A minibinder against a plant protein-disulfide reductase

The binder covered a surface of the target where helices flank a patch of strand and loop, with hydrophobic side chains in the middle and charged ones around the rim. The target was a protein-disulfide reductase from Pentapetalae, possibly a single domain of it. The binder had 64 residues in two helices, and the first supplied most of the contacts. All structures were modeled, so every binding effect here is a prediction rather than a measurement.

Target sequence: MANVEVDCDSHDLISLLSFEERDFLVRNNGDQLKISNLSGKTVGLYFSGSWCGPCCHFTPTLVEVYEELLPKGDFEVVFISSDINDESFNGYFAKMPWLAVPFTDSETQKRLKNLFKVRGIPHLVILDPNGKVLTNDGKSSAATLESCLRLEFFG

Starting binder sequence: NDDEDDRRYLRLLFLAFLLRMYLHMKRFQAGNYSEEERRRFMREARRIFRDYMERYERFRRRRQ

Predicted complex (target, then binder):
Amino acid sequence: MANVEVDCDSHDLISLLSFEERDFLVRNNGDQLKISNLSGKTVGLYFSGSWCGPCCHFTPTLVEVYEELLPKGDFEVVFISSDINDESFNGYFAKMPWLAVPFTDSETQKRLKNLFKVRGIPHLVILDPNGKVLTNDGKSSAATLESCLRLEFFG
Amino acid sequence: NDDEDDRRYLRLLFLAFLLRMYLHMKRFQAGNYSEEERRRFMREARRIFRDYMERYERFRRRRQ
């Protein structure tokens, strides 16, 4: 069933980001953060990888935006890696001040890429505090949603 | 190729701008505000837009 009028998909963040016994995300210093701590926040799912030139170009910009938005406490980013080994993942993640799905959880990384139809990286999904998809990379399938956001912001 | 990479970067730059504006507006929505508070809100909204335009123009010039 291809209902495409409005992307009103909502996701439970714990179900979305956990796998089996893992109920946490990681910072680049190894600290673990319970996924439940994302409750009430707008969340960016950032699909990226160290081998990707445009990703490496965009990541510093996203860091600047993140640091601007961070002090209010209502925004978070979760890195979903396409890196092929632990060394590359850790080297790239060291540049990111936010959270990541642990590299060892390849199942969650694969599932999220399939769920959000990630065909190439970098790719950014924004979820509102209730887990509703505000945008899925602003692509043609989300063009109507982007127009609605513009009208709401500028209209 | 370089053109496709540029389009992806600019798309995400625009999405980052929309995100900043969306959160700024949500943070303002919930109340009665003094005229001074409304002026600060509008000043910040204009700053967010100007910053986006400056980043867009800087990127465009480097790729020319």

Mutations always refer to binder residues. Each trial was built on, and compared with, the best design up to that point, called the current lead.

Trial 1 was Y9->K/L23->M, both in the first helix. Y9 had packed against the target's H57 and F58, and L23 against its T42, L69 and F75. Predicted binding under this pair was severely impaired. M23 kept the leucine's partners and added D74, while K9 reached only P54. Losing the aromatic ring beside F58 was a plausible cause, although neither mutation was tried alone.

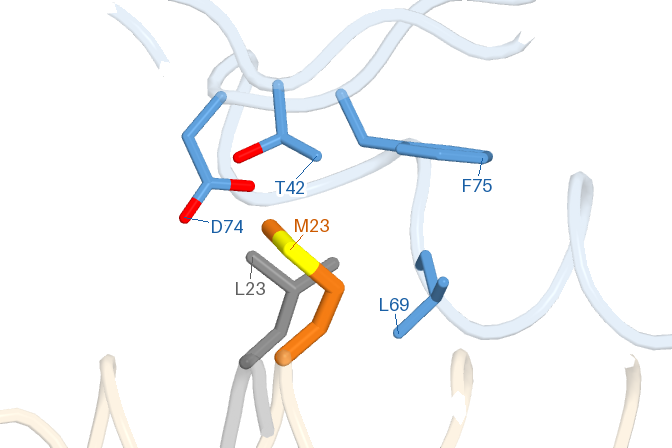
L23->M beside target T42, L69, D74 and F75, with the old side chain gray, the new one orange and target residues blue. Here and below, any dashes link polar atoms that lie close in one sampled model; the text counts only contacts that most of the models share.

Trial 2, R20->A, replaced an arginine that lay against the target's V65 and formed a salt bridge with its E68. Predicted affinity went down sharply. The variant could not be placed on the target with confidence. Alanine offers neither reach nor charge, which suggested that this position needed one or both.

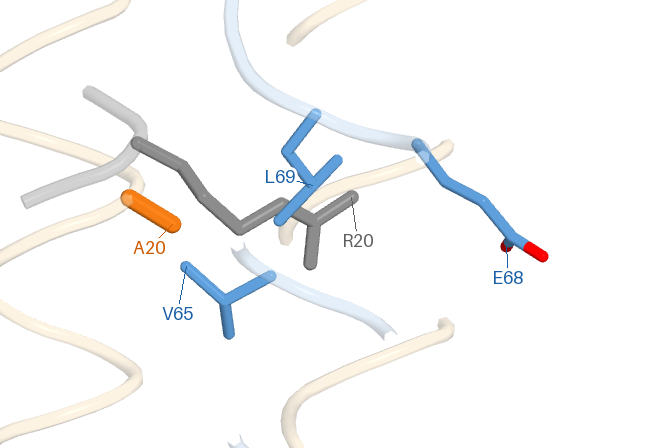
R20->A with target V65, E68 and L69.

Trial 3 combined F14->H/L19->I/M21->I. F14 had grazed the target's E146, L19 had sat against its L69, F75 and I126, and M21 had met its F153. Computed affinity was greatly diminished versus the current lead. I19 retained F75 and I126 but not L69, and neither H14 nor I21 held a steady contact. Thinner packing across several positions may have added up, but no single mutation could be blamed.

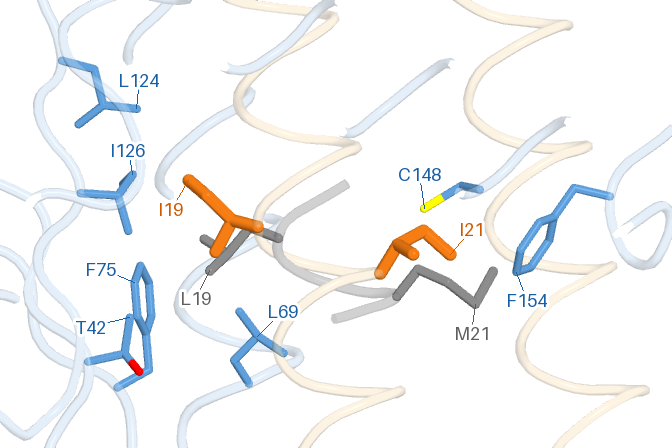
L19->I and M21->I with target T42, L69, F75, L124, I126, C148 and F154.

Trial 4, A16->L, enlarged a first-helix residue that had only brushed the target's V65. This binder was expected to bind more avidly than the current lead, and it took over that role. L16 packed against the target's F58, L62 and V65, probably filling hydrophobic space that a methyl group had left empty. The gain came even though binder M21 lost target F153 and binder R27 lost its hydrogen bond to the backbone of target L69.

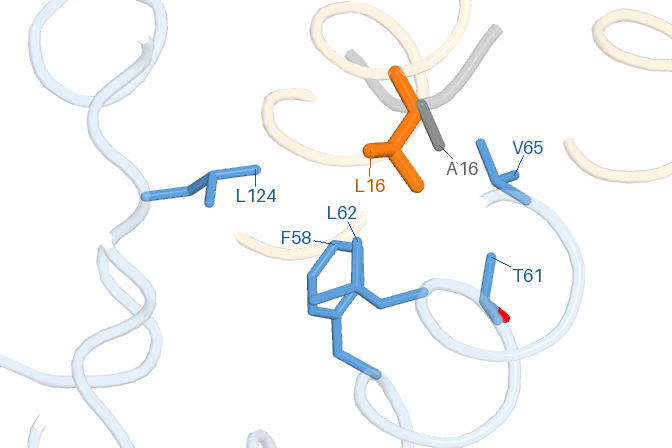
A16->L with target F58, T61, L62, V65 and L124.

Trial 5 introduced L15->I/K26->R/Q29->K. In the current lead, L15 touched the target's L124, I126, T135, D137 and G138, K26 skimmed its T42 and P129, and Q29 had no steady partner. Modeled recognition of the target improved, and all three mutations were carried forward. I15 kept only D137 and G138, R26 settled on P129, and K29 lay against E152. Binder F59 also gained contact with target H57. A lysine beside an acidic rim residue may have helped, but the credit belonged to the set.

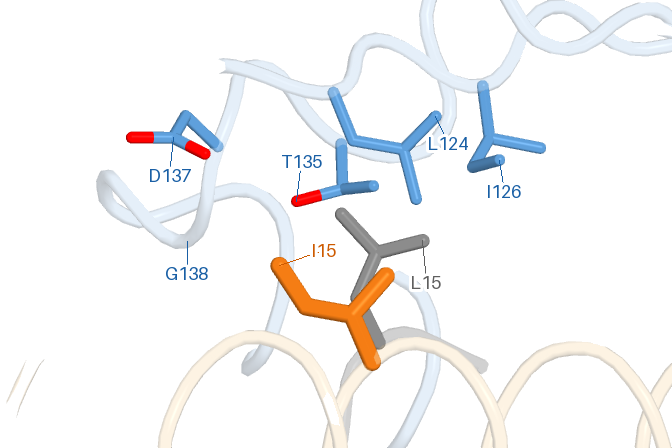
L15->I with target L124, I126, T135, D137 and G138.

Trial 6 was H24->L/Y33->S, at a first-helix position and a loop position that had no steady hold on the target. Checked in silico, the pair looked like an upgrade, and the variant became the current lead. Neither new residue made steady contact either. Elsewhere, binder R62 gained a hydrogen bond to target H57, and binder R20 lost its packing on target L69. The contacts did not readily explain the gain, which may have come indirectly through the binder's own shape.

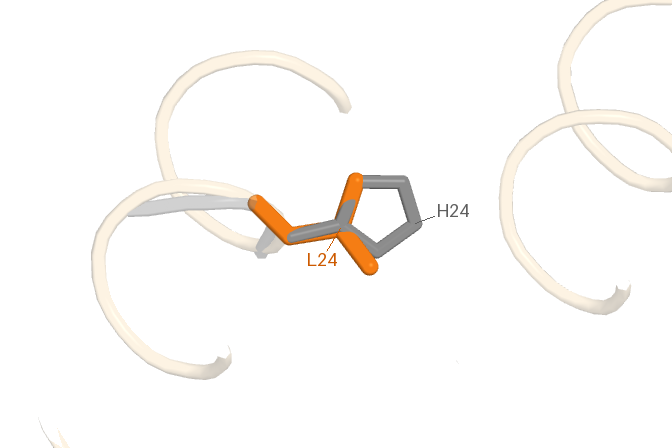
H24->L, with no target residue near enough to be drawn.

Trial 7 made L12->F/R27->K/A45->L. L12 had packed on the target's F58 and P122, R27 had rested on its K72 and paired with D74, and A45, in the second helix, had no steady target contact. Binding was predicted to be impaired. F12 touched F58, T61, L62 and L124 but left P122, while K27 and L45 made no lasting contact. Binder R8, R11 and I15 also lost some packing on the target's loops. The bulkier ring may have displaced its neighbors, or the missing D74 salt bridge may have been the cost.

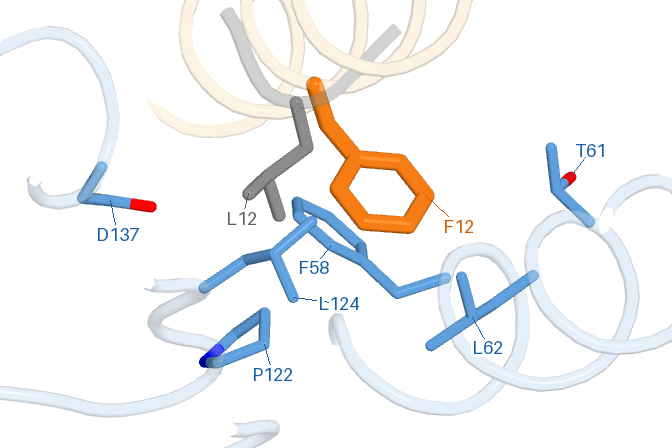
L12->F with target F58, T61, L62, P122, L124 and D137.

Trial 8 paired L23->F/R55->H. L23 had lain against the target's T42, L69 and F75, while R55, in the second helix, had packed on its T61 and formed a salt bridge with E64. Predicted affinity went down. F23 kept the old partners and added G73, but H55 scarcely reached T61 or E64. The binder also lost the hydrogen bond from Y9 to target T61 and the salt bridge from R27 to target D74. These polar losses probably outweighed some added packing, with each mutation's share unknown.

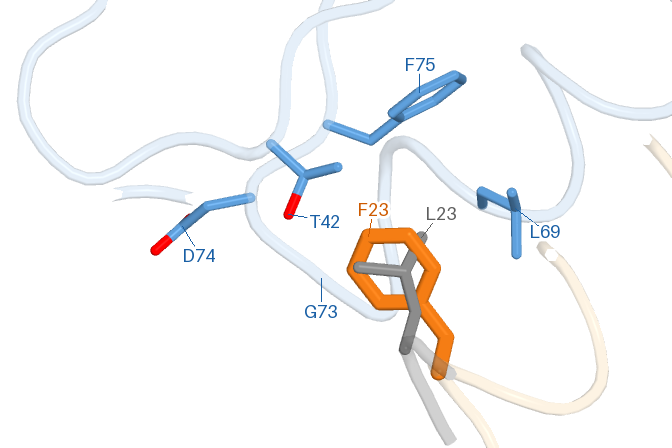
L23->F with target T42, L69, G73, D74 and F75.

Trial 9, R62->K, changed a residue near the binder's C-terminus that hydrogen-bonded to the target's H57. Computed affinity was essentially retained, and the current lead stayed in place. K62 had no steady partner, while binder M42 picked up target F153. The peripheral hydrogen bond seemed to be worth little.

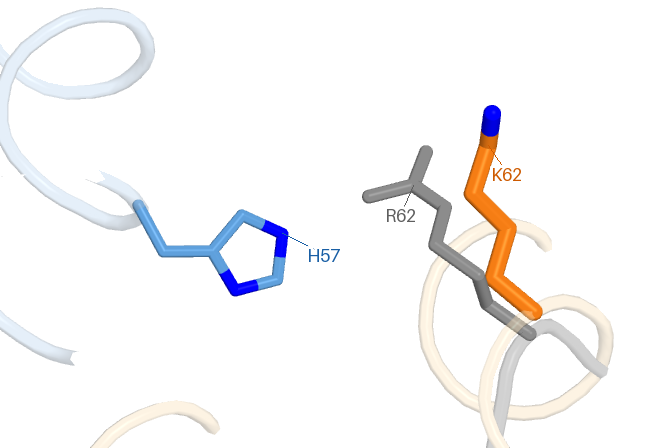
R62->K with target H57.

Trial 10 was R11->K/L23->Q. R11 had lain along the target's D137 and G138, near the like-charged K139, holding D137 by both a salt bridge and a backbone hydrogen bond. L23 had covered the target's T42, L69 and F75. This binder was expected to bind far less avidly than the current lead. Modeling found no reliable binding position. Lysine cannot reproduce arginine's spread of hydrogen bonds, and glutamine brings a polar amide to a greasy patch, so either could have been responsible.

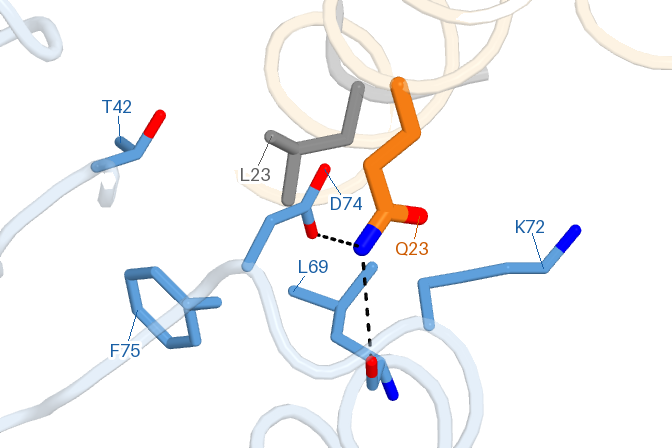
L23->Q with target T42, L69, K72, D74 and F75.

Trial 11, R20->K, altered the arginine that packed on the target's V65 and paired with its E68. Modeled recognition was about equal to that of the current lead, and the mutation was not kept. K20 preserved both interactions and also packed against E68. Together with the alanine result, this suggested that a long, positive side chain was enough here.

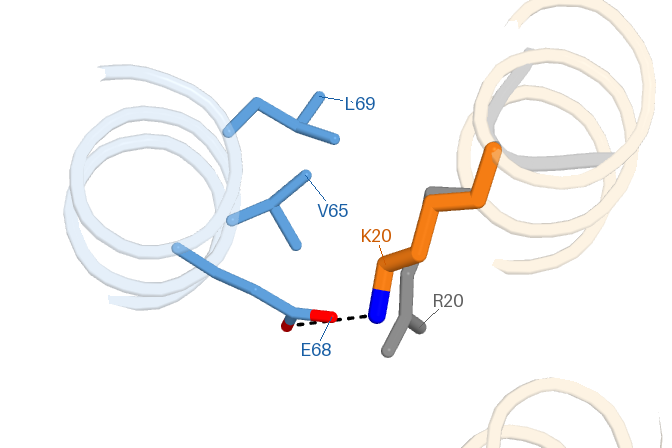
R20->K with target V65, E68 and L69.

Trial 12, F14->Y, added a hydroxyl to a ring that made only glancing contact with the target's E146. In silico it looked like a wash, and the current lead stood. Y14 hydrogen-bonded to E146, while binder R62 lost its bond to target H57. A hydrogen bond at the rim competes with water, which may explain the lack of benefit.

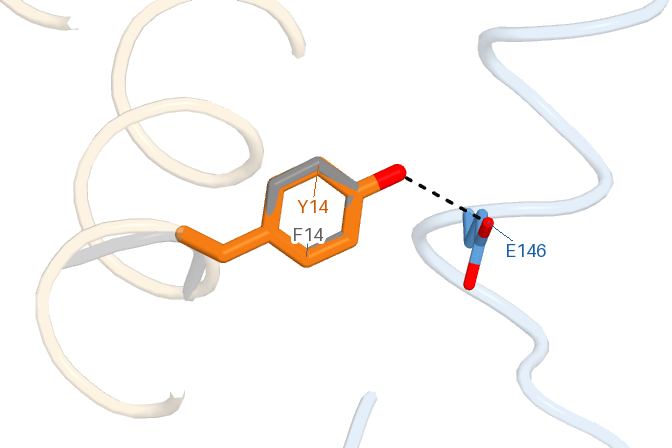
F14->Y with target E146.

Trial 13 combined M25->V/R38->M. M25 had packed on the target's L149, E152 and F153, whereas R38, in the second helix, had no steady contact. Predicted binding was preserved, and neither mutation was adopted. V25 reached the same target residues, and M38 remained uninvolved. A smaller hydrophobic side chain apparently sufficed at position 25.

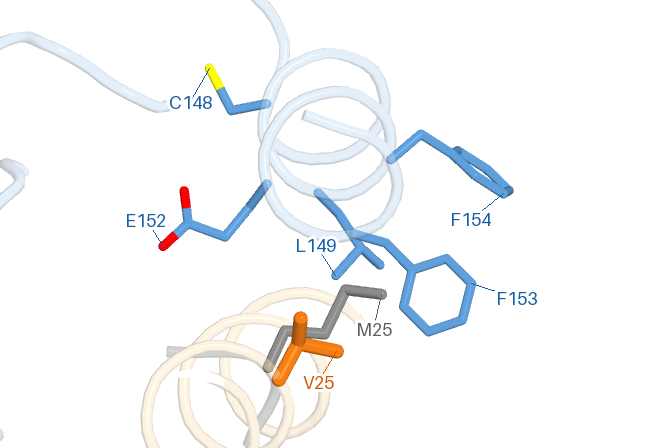
M25->V with target C148, L149, E152, F153 and F154.

Trial 14, L19->V, shortened a residue that sat against the target's F75 and I126. Predicted affinity stayed about the same, so the leucine remained. V19 kept both partners, and binder I15 gained contact with I126. The site evidently tolerated a branched, smaller hydrophobe, which hinted that L19->I was not the main problem in trial 3.

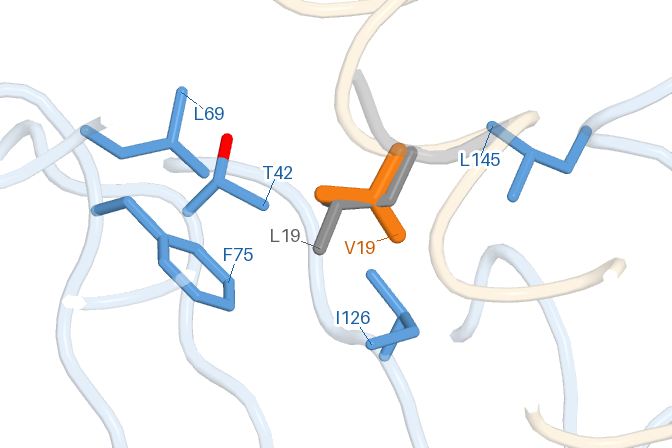
L19->V with target T42, L69, F75, I126 and L145.

Trial 15 made D5->E/L19->K. D5 had touched the target's P54 at one end of the interface, and L19 its F75 and I126 in the middle. Computed affinity was drastically diminished versus the current lead. No trustworthy complex emerged. Burying a charge among hydrophobic residues was the likelier cause, although the conservative D5->E was not tested separately.

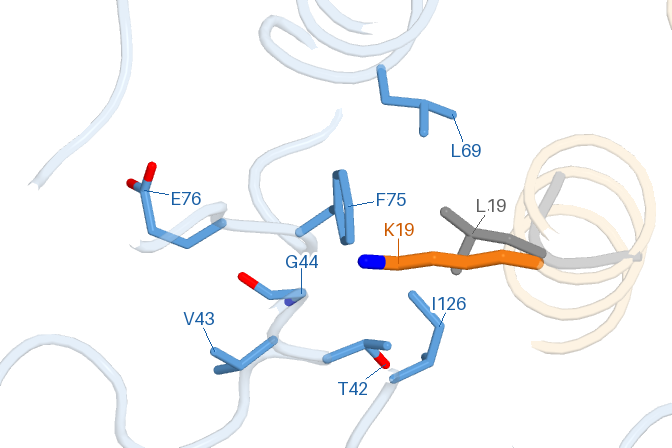
L19->K laid onto the earlier design's pose, with target T42, V43, G44, L69, F75, E76 and I126.

Trial 16 was R8->F/L12->V. R8 had packed on the target's P122, hydrogen-bonded to its backbone and formed a salt bridge with D137, while L12 had touched F58 and P122. This binder was expected to bind much less avidly than the current lead. V12 kept the leucine's partners, and F8 lay on G120 and P122 without the polar bonds. Binder R11 also lost its hydrogen bond to the D137 backbone, and Y9 its bond to target T61. Disruption of this polar network was a reasonable explanation, though the smaller valine may have contributed.

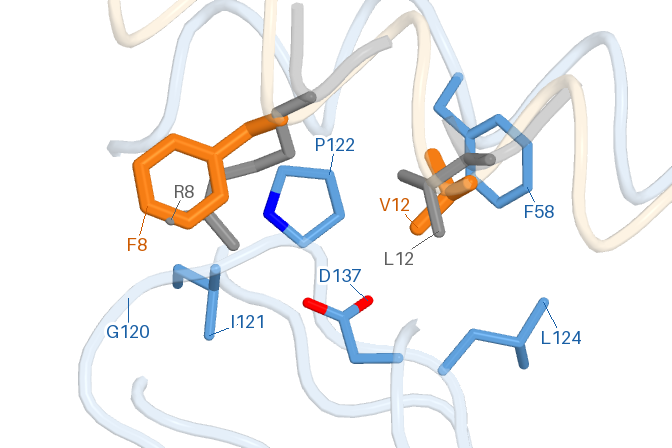
R8->F and L12->V with target F58, G120, I121, P122, L124 and D137.

The best design overall came from trial 6 and carried L15->I/A16->L/H24->L/K26->R/Q29->K/Y33->S. It was predicted to bind far better than the starting binder, with a confidently modeled interface.

Final binder sequence: NDDEDDRRYLRLLFILFLLRMYLLMRRFKAGNSSEEERRRFMREARRIFRDYMERYERFRRRRQ

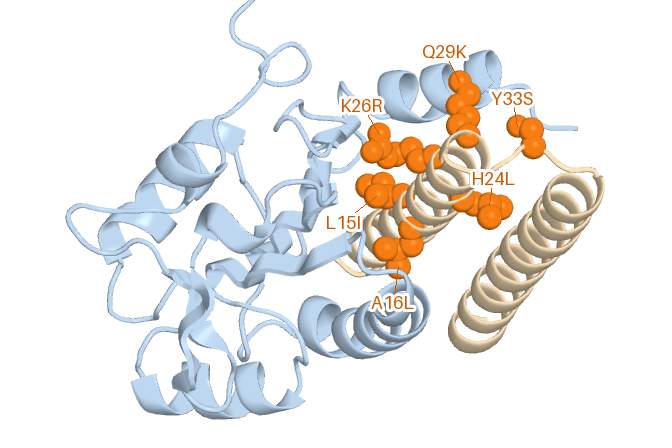
The final complex, with the target pale blue, the binder pale orange and side chains that differ from the start as orange spheres.

The predictions favored a hydrophobic stripe along the binder's first helix. Leucine at 16, against the target's F58, L62 and V65, was the one gain traced to a single mutation. Leucine or valine suited position 19, against target F75 and I126, and methionine or valine suited 25, against target L149 and F153. Leucine remained the preferred choice at 12 and 23, as did tyrosine at 9, although their replacements were only tried alongside other mutations.

Around that stripe, the predictions favored positive side chains facing the target's acidic residues. The clearest case was arginine or lysine at binder position 20, opposite E68. Less direct evidence supported arginines at 8 and 11 for D137, at 27 for D74 and at 55 for E64, and lysine at 29 for E152. Rim hydrogen bonds from positions 14 and 62 appeared optional. The changes to avoid were truncating position 20 and, judging from combined mutations, putting charged or polar groups at 19 or 23 or giving up the arginines around target D137.